# Learning a Helicase Surface One Mutation at a Time

The target is the RNA-binding domain of a bacterial DEAD box helicase of the DbpA/CsdA family, enzymes that remodel RNA. The site is a surface built from helices and the loops beside them. Every structure and every outcome below is computed, not measured: the effects on binding are model estimates that no experiment has yet tested.

Target sequence: MDHLKKLKRILEVAYTEDLDEYELLVKRLKKELPLFNGPKRIAAAVLKEYLGDISMLELPAEKLYQKTEPGKIVFEDIKNGRARLFINIGKNHNLSTGDLIREIVKKSGVDGKSIGKIDIHSTYSFFEIPEQFAEMVLHSFDNTKVKGMNVVVEPAKKRKKENF

Starting binder sequence: DDIMDELIDLAEEILASSSPSKRALRRFRRRLHRIQKRFMHEMQHDHHHHDHDAAAAAASSSNTERFKAFMALFRILFRFLRRLQ

Folding the sequences together gives this model.
């Protein structure tokens, strides 16, 4: 697998998966690195171990992560008729559950009563939308800002279970 | 169908525009967004209680075909405008 495919996969994971347990691990490792940019150095160390030698790596001008084309979107985490969506904004951006509900209604026109479970994390959040409206809600956030920040909304990845 | 007519009108304006400016693209996207929100609102509140099963079945089938038609054209326009960015 080449380095570019690996980098694209890292971004896909960062945009679509619940990483709370791994963020806790990063926080634990940060305590052993008394540097202002501890998390940045940890990320660089992980990239070095994962990729190895990058002296021949050339990045394309194109974005490494590209949004799924309209009509080809697959909603993998559907529960009780609601699809789970990811958004890259959370508590660190002063986002509350009420704020997120108001933004979803404002951007998409979906009825606030139909919005399902909301999970607010430090730098990202999850919310549930009736399956039939999920694609339109997702597109409603294209090229928009929330709390002054450019946001990305994607279908959440189906949560993986241990191998059996 | 006012919403579908608005979407078709937008499609015609986009097709007639050759090499639209950034400002024109922003106006097209904003208009598409307004049409999408209005459609979303109608699909959630276009609910009537009927005493007749046949009338309710016909209304439900018509809304399904309308939803499909809207989504087909919406996806085309949304993809087209995204590529012009």
């Amino acid at each position: 697998m080449d380095h570019l495919k690996k980098l694209k996969r890292i971004l896909e994971v960062a945009y679509t998966e619940d990483l709370d347990e791994y963020e806790l691990l990063v926080k634990r490792l940060k305590k052993e690195l008394p540097l202002f940019n501890g998390p940045k150095r940890i990320a660089a160390a992980v990239l070095k171990e994962y990729l190895g030698d990058i002296s021949m790596l050339e990045l394309p001008a194109e974005k490494l992560y590209q949004k799924t084309e309209p009509g080809k979107i697959v909603f993998e985490d559907i529960k009780n008729g609601r699809a789970r969506l990811f958004i890259n904004i959370g508590k660190n951006h002063n986002l509350s559950t009420g704020d997120l509900i108001r933004e979803i209604v404002k951007k998409s026109g979906v009825d606030g009563k139909s919005i399902g479970k909301i999970d607010i994390h430090s730098t990202y959040s999850f919310f549930e939308i009736p399956e039939q409206f999920a694609e339109m809600v997702l597109h409603s956030f294209d090229n928009t800002k929330v709390k002054g920040m450019n946001v990305v909304v994607e279908p959440a990845k189906k949560r993986k279970k241990e191998n059996f | 169908d006012d919403i579908m007519d608005e979407l078709i009108d937008l499609a015609e304006e986009i097709l007639a525009s050759s090499s639209p400016s950034k400002r024109a693209l922003r106006r097209f996207r904003r208009r598409l967004h307004r049409i999408q929100k209005r459609f979303m609102h109608e699909m959630q509140h276009d609910h009537h209680h009927h005493d007749h099963d046949a009338a309710a079945a016909a209304a439900s089938s018509s809304n399904t075909e309308r939803f499909k038609a809207f989504m087909a054209l919406f996806r085309i326009l949304f993809r087209f405008l995204r590529r012009l960015q």

On the target, the site's helical residues run from V105 to S108 and from Q132 to S140. Its loops contribute K67 to G71, G109 to D111, and D142 and N143. The surface mixes greasy patches (V110, F133, M136), charges of both signs (K67, K107, E69, E135, D111, D142) and exposed backbone.

The binder is a small helical protein of 85 residues, and its second and third helices face the target. In the starting model, binder M40 sits against G109, V110, F133 and M136, while binder R75, R79 and R82 reach the acidic residues. This is the first reference. Each design below changes the current reference, and a design replaces it only if it ranks better.

## 1. R75K and R79K

Can lysine stand in for arginine when the charge stays the same? Both mutations are on the binder's third helix. R75 packs on target P70 and G71 and forms a salt bridge with E135. R79 forms a salt bridge with E69, hydrogen-bonds to the backbone of P70 and packs on P70.

The design scores far below the reference, which stays in place. Both lysines keep their salt bridges in the model, but K75 no longer touches P70 or G71, and K79 loses the hydrogen bond to P70's backbone. The likely reason is that arginine's larger, flatter head group can pair with an acid and serve the loop as well.

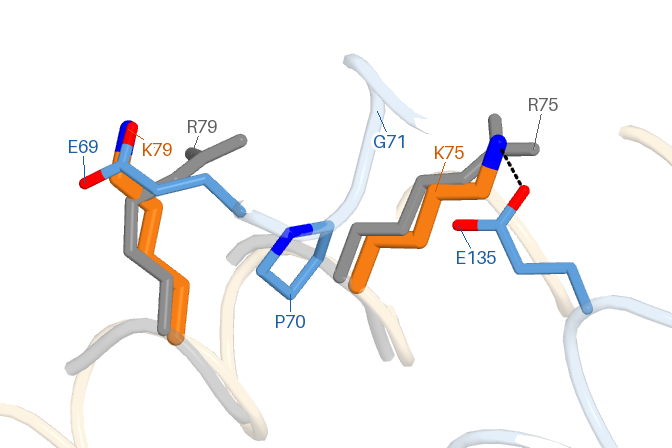
Close-up of R75K and R79K near target E69, P70, G71 and E135, with old side chains in gray, new ones in orange and target residues in blue. Only one of the repeated predictions is pictured each time, with dashes for its possible hydrogen bonds; the text counts only contacts that most of the models share.

## 2. M71F and F78W

What happens when two greasy side chains on the third helix become larger aromatic ones? M71 packs on target E135 and M136. F78 packs on P70, H139 and D142.

By the model, this design is much less likely to bind, and the reference is unchanged. The contacts don't show why: F71 touches the same residues as before, and W78 keeps its neighbors and even adds a hydrogen bond to D142. Crowding from the extra bulk is possible, but the pair was tested together, so neither mutation can be singled out.

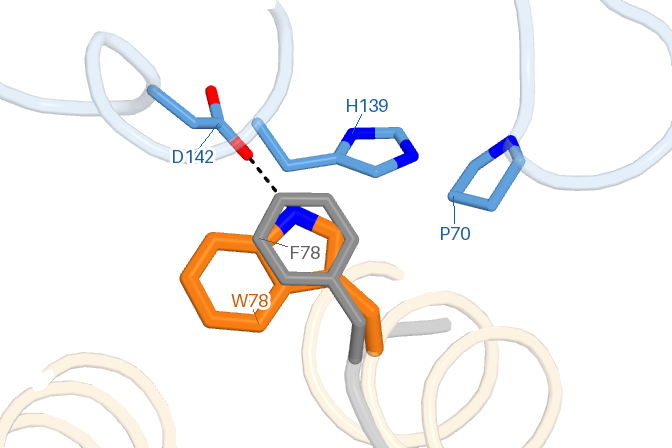
Close-up of F78W with target P70, H139 and D142.

## 3. F78I and Q85N

Suppose position 78 becomes smaller instead. F78I swaps an aromatic ring for a compact, branched side chain at the spot that touches P70, H139 and D142. Q85N shortens the binder's last residue, which hydrogen-bonds to target N143. Does the interface miss what is trimmed?

Predicted affinity increases, and this design becomes the new reference. I78 still packs on P70 and H139 but leaves D142, and N85 has no lasting contact. Meanwhile, binder R29 now packs on and hydrogen-bonds to N143, and R82 gains a hydrogen bond to H139. Perhaps the smaller side chain lets its neighbors settle better, though the two mutations can't be separated.

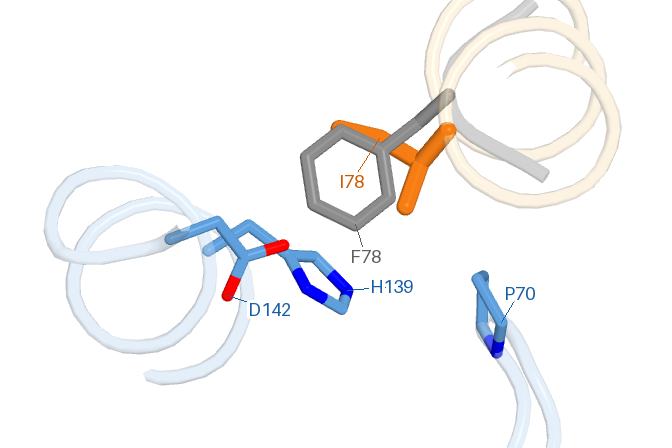
Close-up of F78I with target P70, H139 and D142.

## 4. Q44N and R82K

Now each mutation keeps the chemical character but shortens or reshapes the side chain. Q44, on the second helix, hydrogen-bonds to the backbone of G109 and D111 and packs on V110, D111 and F133. R82, on the third, forms a salt bridge with D142, hydrogen-bonds to H139 and packs on K67 and P70, despite the like charge of K67. Is character enough?

The mutations are predicted to weaken binding greatly, so the reference holds. N44 touches only D111, and K82 keeps only its salt bridge. R29 also loses N143, although Q36 gains a hydrogen bond to S140. Lost reach is a fair inference at both positions, with the blame unassigned.

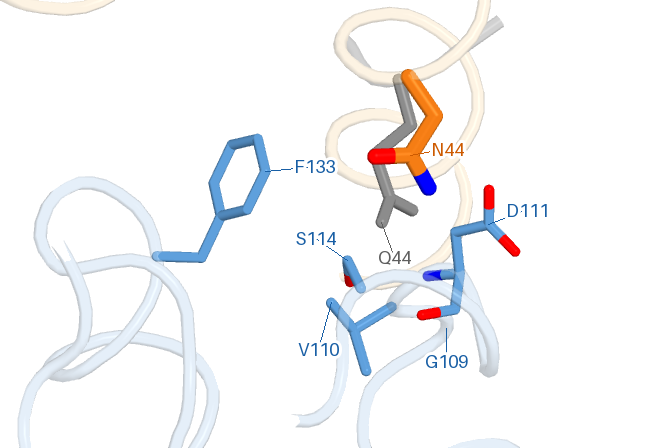
Close-up of Q44N with target G109, V110, D111, S114 and F133.

## 5. F39W, Q44H and F74A

Three positions change here. F39 packs on target M136. Q44 makes the backbone hydrogen bonds to G109 and D111 described above. F74 packs on M136 and H139, and alanine would remove its ring. Can the interface absorb all three?

The design falls far short of the reference in the ranking and is dropped. The model doesn't settle on a trustworthy placement for it, so there are no new contacts to read. Losing the F74 ring plausibly costs greasy contact, but the larger tryptophan and the histidine are equally open to suspicion.

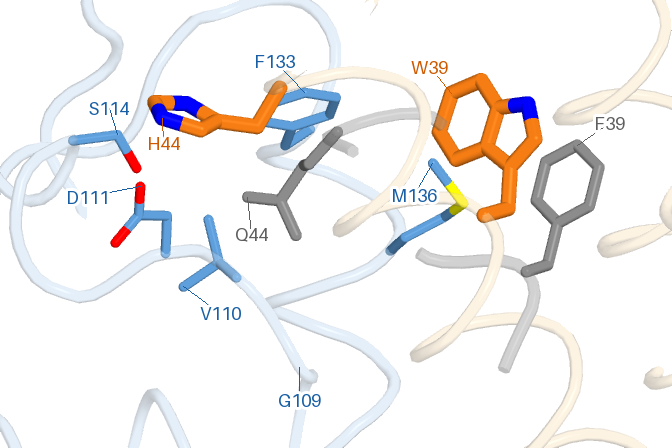
Close-up of Q44H and F39W with target G109, V110, D111, S114, F133 and M136.

## 6. R29V, F39M and F70G

How much do the edges of the interface matter? R29 packs on and hydrogen-bonds to target N143, F39 packs on M136, and F70 only grazes M136. The mutations put a greasy side chain, a flexible one and no side chain at all in their places.

Predicted affinity decreases, and the reference carries on. V29 still packs on N143 but can't hydrogen-bond through its side chain. M39 keeps M136, and G70 makes no lasting contact. Elsewhere, Q44 loses its packing on D111, M71 on E135 and F74 on M136. The missing polar group at position 29 may contribute, but the wider losses can't be traced to one mutation.

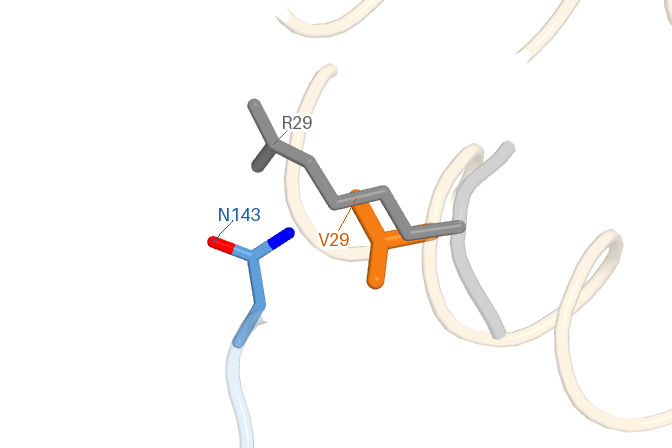
Close-up of R29V with target N143.

## 7. R29Q and Q44E

What does one negative charge do at position 44? Glutamate is close in size to glutamine, but Q44 sits beside target D111 and hydrogen-bonds to the backbone of D111 and G109. The same design replaces R29, the partner of N143, with a neutral glutamine.

This one scores far below the reference, which remains. E44 lies near the like charge of D111, loses both backbone hydrogen bonds and keeps only its packing on F133. Q29 makes slight contact with N143, and R82 loses its hydrogen bond to H139. Repulsion between the two acids is a likely contributor.

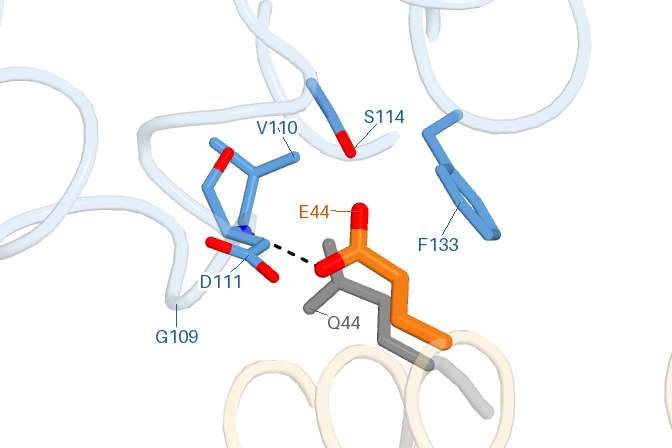
Close-up of Q44E with target G109, V110, D111, S114 and F133.

## 8. K37E, M40R and R82Y

This design alters charge at three places. K37 hydrogen-bonds to the backbone of target K106 and packs on K107 and S108. M40 fills the greasy patch of V110, F133 and M136, next to G109. R82 forms the salt bridge with D142. Could new charges find new partners?

Binding is far less likely, by the model, and the reference stands. No reliable placement emerges, so any new partners remain unknown. A charged arginine in M40's greasy surroundings is a plausible problem, as is the loss of R82's charge opposite D142. The design doesn't tell them apart.

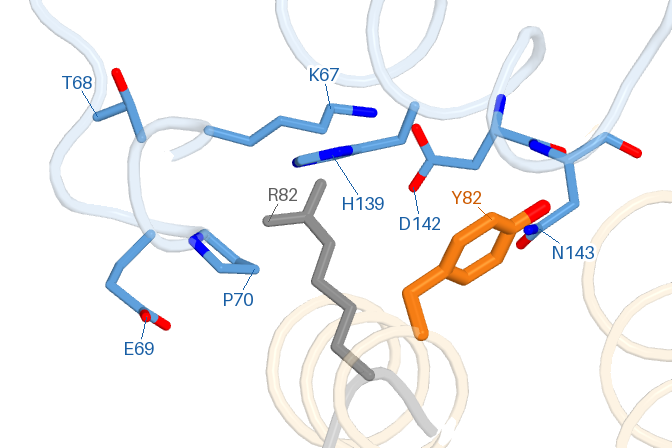
Close-up of R82Y, laid onto the earlier design's pose, with target K67, T68, E69, P70, H139, D142 and N143.

## 9. H33Y, Q44L and F67Y

Would position 44 do as well with a purely greasy side chain? Q44L keeps similar size but gives up the hydrogen bonds to G109 and D111. Alongside it, H33, which packs on and hydrogen-bonds to the backbone of target K107 and S140, becomes tyrosine. F67, which packs on M136, gains a hydroxyl as tyrosine.

The combination is predicted to weaken binding sharply, and the reference is kept. L44 holds all its packing on V110, D111 and F133 but makes no hydrogen bonds. Y33 moves to H139 and S140, and Y67 trades M136 for a hydrogen bond to the backbone of Q132. Unmet polar groups around position 44 would fit the result, without proving that this mutation is the cause.

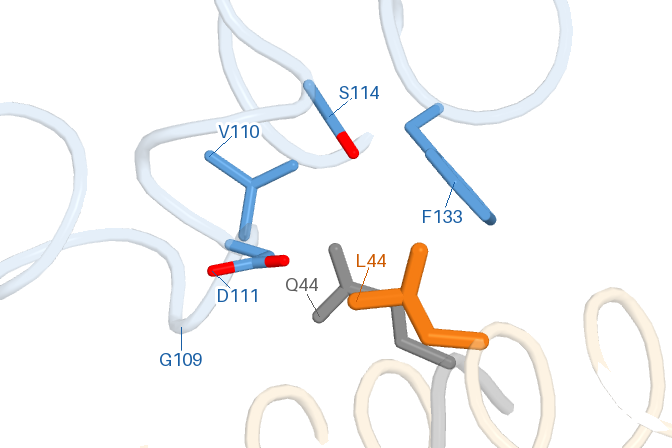
Close-up of Q44L with target G109, V110, D111, S114 and F133.

## 10. K37Y, F39L and R75G

Here a lysine becomes aromatic, a phenylalanine shrinks and an arginine disappears. K37 hydrogen-bonds to the backbone of target K106 and packs on K107 and S108. F39 packs on M136. R75 packs on P70, G71 and E135 and forms a salt bridge with E135. Which contacts can be spared?

Predicted affinity decreases by a large margin, so nothing carries forward. Y37 now packs on S108 and G109, L39 has only a trace of contact with M136, and G75 is nearly out of touch with P70. Glycine has no side chain with which to answer E135's charge, a likely part of the cost. R29, F74 and R82 each lose a contact too.

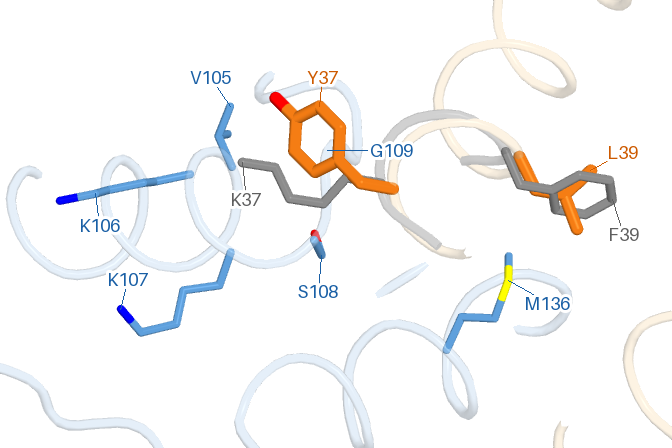
Close-up of K37Y and F39L with target V105, K106, K107, S108, G109 and M136.

## 11. H33Q, K37L and Q44N

Three second-helix residues change, all of them holding hydrogen bonds to target backbone: H33 to K107 and S140, K37 to K106, and Q44 to G109 and D111. Q44N returns here with different companions. Does it fare as it did beside R82K?

It does not: this design ranks above the reference and replaces it. N44 keeps a hydrogen bond to the backbone of G109, L37 packs on S108, and Q33 makes only light contact with K106 and K107. Q36 gains packing on S108 and a hydrogen bond to S140, while F39 loses M136. On balance the listed contacts look thinner, so they don't explain the predicted gain. What they do show is that one mutation can behave differently in different company.

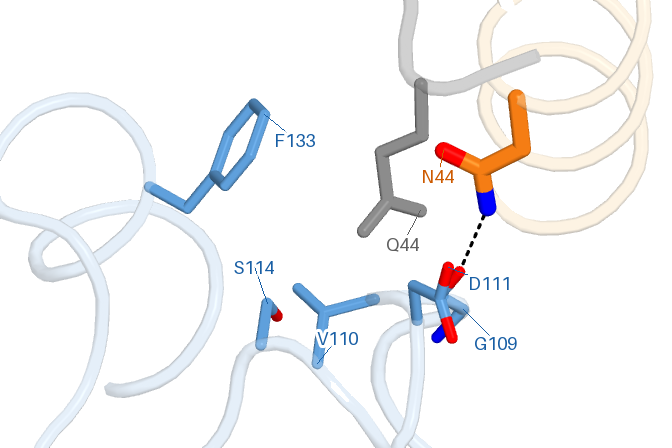
Close-up of Q44N with target G109, V110, D111, S114 and F133.

## 12. R29K, Q33R and Q36L

The new reference leans on Q36, which hydrogen-bonds to S140 and to the backbone of target S108 and packs on S108 and M136. Q33 has little contact, and R29 holds N143. Can an arginine at 33 make up for a leucine at 36 and a lysine at 29?

The design scores below the reference, which stays. R33 does gain hydrogen bonds to the backbone of K107 and S140. But L36 keeps only M136, K29 merely brushes N143, and F67 loses M136. Leucine can't replace the hydrogen bonds of Q36's side chain, a reasonable but unisolated explanation.

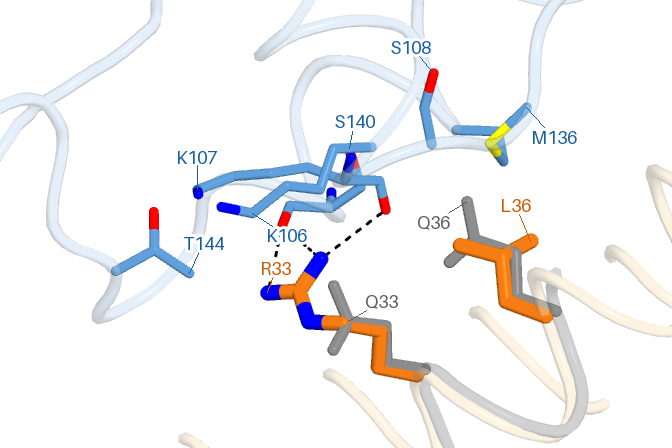
Close-up of Q36L and Q33R with target K106, K107, S108, M136, S140 and T144.

## 13. E65A and F74Y

What does a single added hydroxyl do on the ring at position 74? F74 packs on target M136 and H139. The accompanying mutation, E65A, is at a position with no lasting target contact.

Predicted affinity is essentially level with the reference, which is retained. Y74 packs on the same two residues, and A65 still touches nothing. Keeping the aromatic ring probably keeps what matters here.

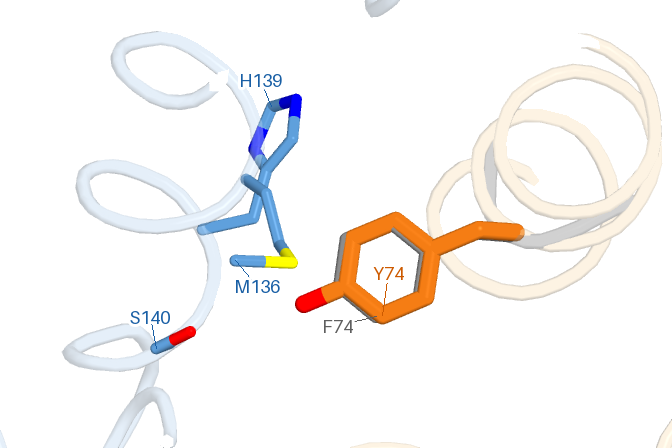
Close-up of F74Y with target M136, H139 and S140.

## 14. Q33N, Q36G and M40R

M40R returns, now without changes at 37 or 82. M40 still packs on G109, V110, F133 and M136. Q36G removes the side chain that bonds to S108 and S140, and Q33N shortens a residue in light contact with K106 and K107. Does arginine do better at 40 this time?

By the model, the design is much less likely to bind, and the reference is untouched. Once more there is no dependable placement to examine. A charge in a greasy pocket remains a sensible suspicion, though glycine at 36 could also account for much of the loss.

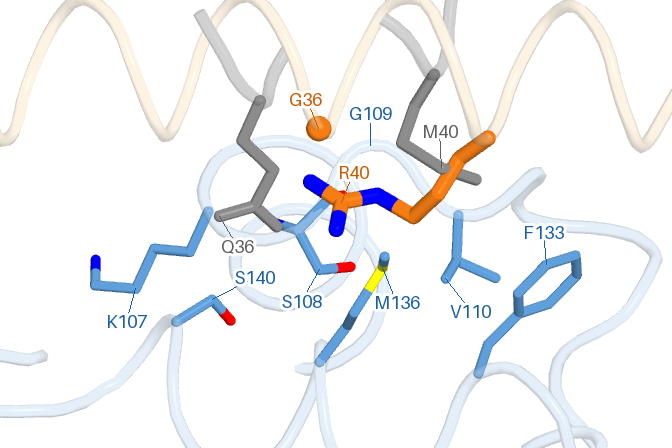
Close-up of M40R and Q36G with target K107, S108, G109, V110, F133, M136 and S140.

## 15. H48R and T64N

Do changes away from the interface register at all? H48 and T64 have no lasting contact with the target, and H48R adds a positive charge toward the end of the second helix.

The prediction barely moves, and the reference stays. Neither new side chain reaches the target in the model, which fits the flat result.

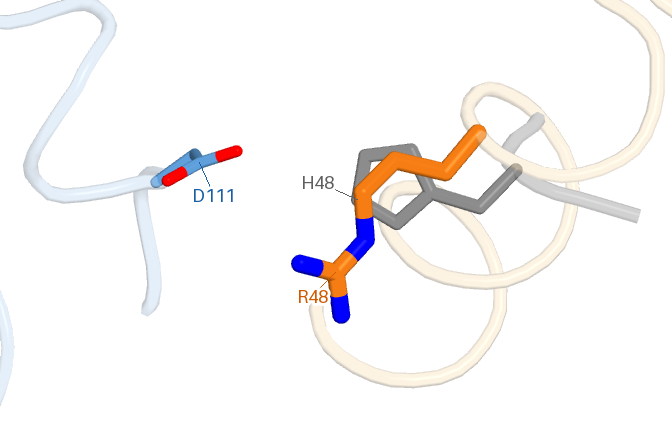
Close-up of H48R with target D111.

## 16. H48R, A56P and F74Y

Two familiar mutations are joined by A56P, which puts a rigid proline at a position that doesn't touch the target. F74 again packs on M136 and H139. Does the combination add up to something new?

It ranks on a par with the reference, so no replacement is made. Y74 keeps both neighbors, and R48 and P56 make no lasting contact. The unchanged contacts agree with the unchanged prediction.

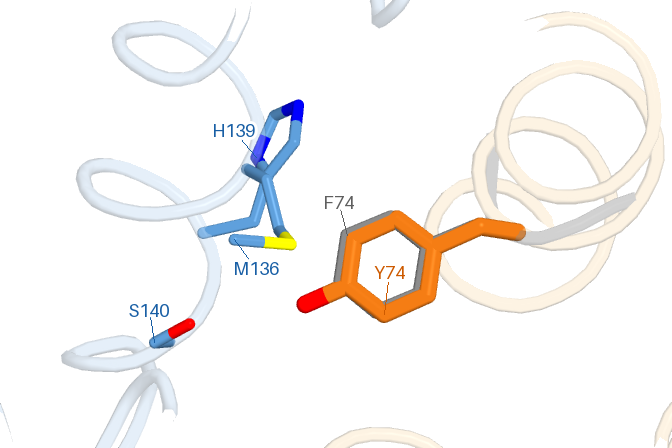
Close-up of F74Y with target M136, H139 and S140.

## The design at the end

The best design overall is the one carrying F78I, Q85N, H33Q, K37L and Q44N. It is predicted to bind better than the starting design.

Final binder sequence: DDIMDELIDLAEEILASSSPSKRALRRFRRRLQRIQLRFMHEMNHDHHHHDHDAAAAAASSSNTERFKAFMALFRILIRFLRRLN

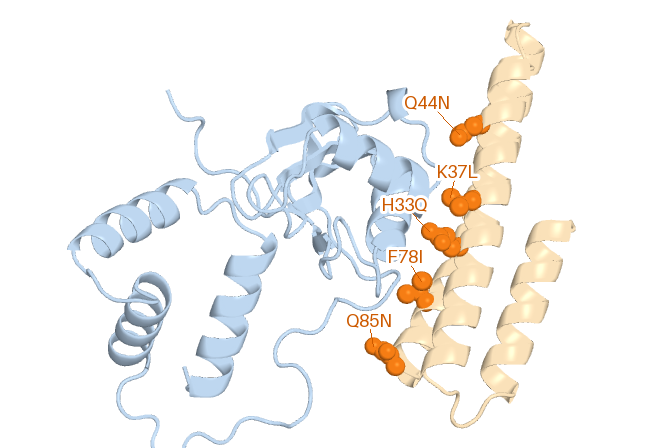
The whole final complex, with the target in pale blue, the binder in pale orange and the side chains that differ from the start as orange spheres.

## What this target wants from a binder

The predictions favor a greasy center. M40 fills the patch formed by target G109, V110, F133 and M136, and both designs with arginine there rank far worse, though always alongside other mutations. F67, M71 and F74 extend that patch. At 74 an aromatic ring seems to be what counts, since tyrosine matches phenylalanine, while alanine appears only in a failed combination. At 78, compact isoleucine belongs to an improved design and tryptophan to a much weaker one.

Around the center, the predictions favor arginine at 75, 79 and 82, facing E135, E69 and D142. Lysine at any of the three appears only in much weaker designs, even where its salt bridge survives, so charge alone seems insufficient. Arginine at 29 suits N143 better than the valine, glutamine or lysine tried, again with other changes present.

Polar side chains look useful where the target exposes backbone. Glutamine at 36 serves S108 and S140, and designs with leucine or glycine there rank lower. Position 44 favors a neutral amide: glutamate, leucine and histidine all sit in much weaker designs, while asparagine depends on its companions. Leucine at 37 is part of the best design, but its own contribution is unknown.

The main things to avoid are a charge in the greasy patch, an acid beside D111, and the loss of the arginines. Positions 48, 56, 64 and 65 lie outside the contacts, and the few mutations tried there left the prediction about where it was.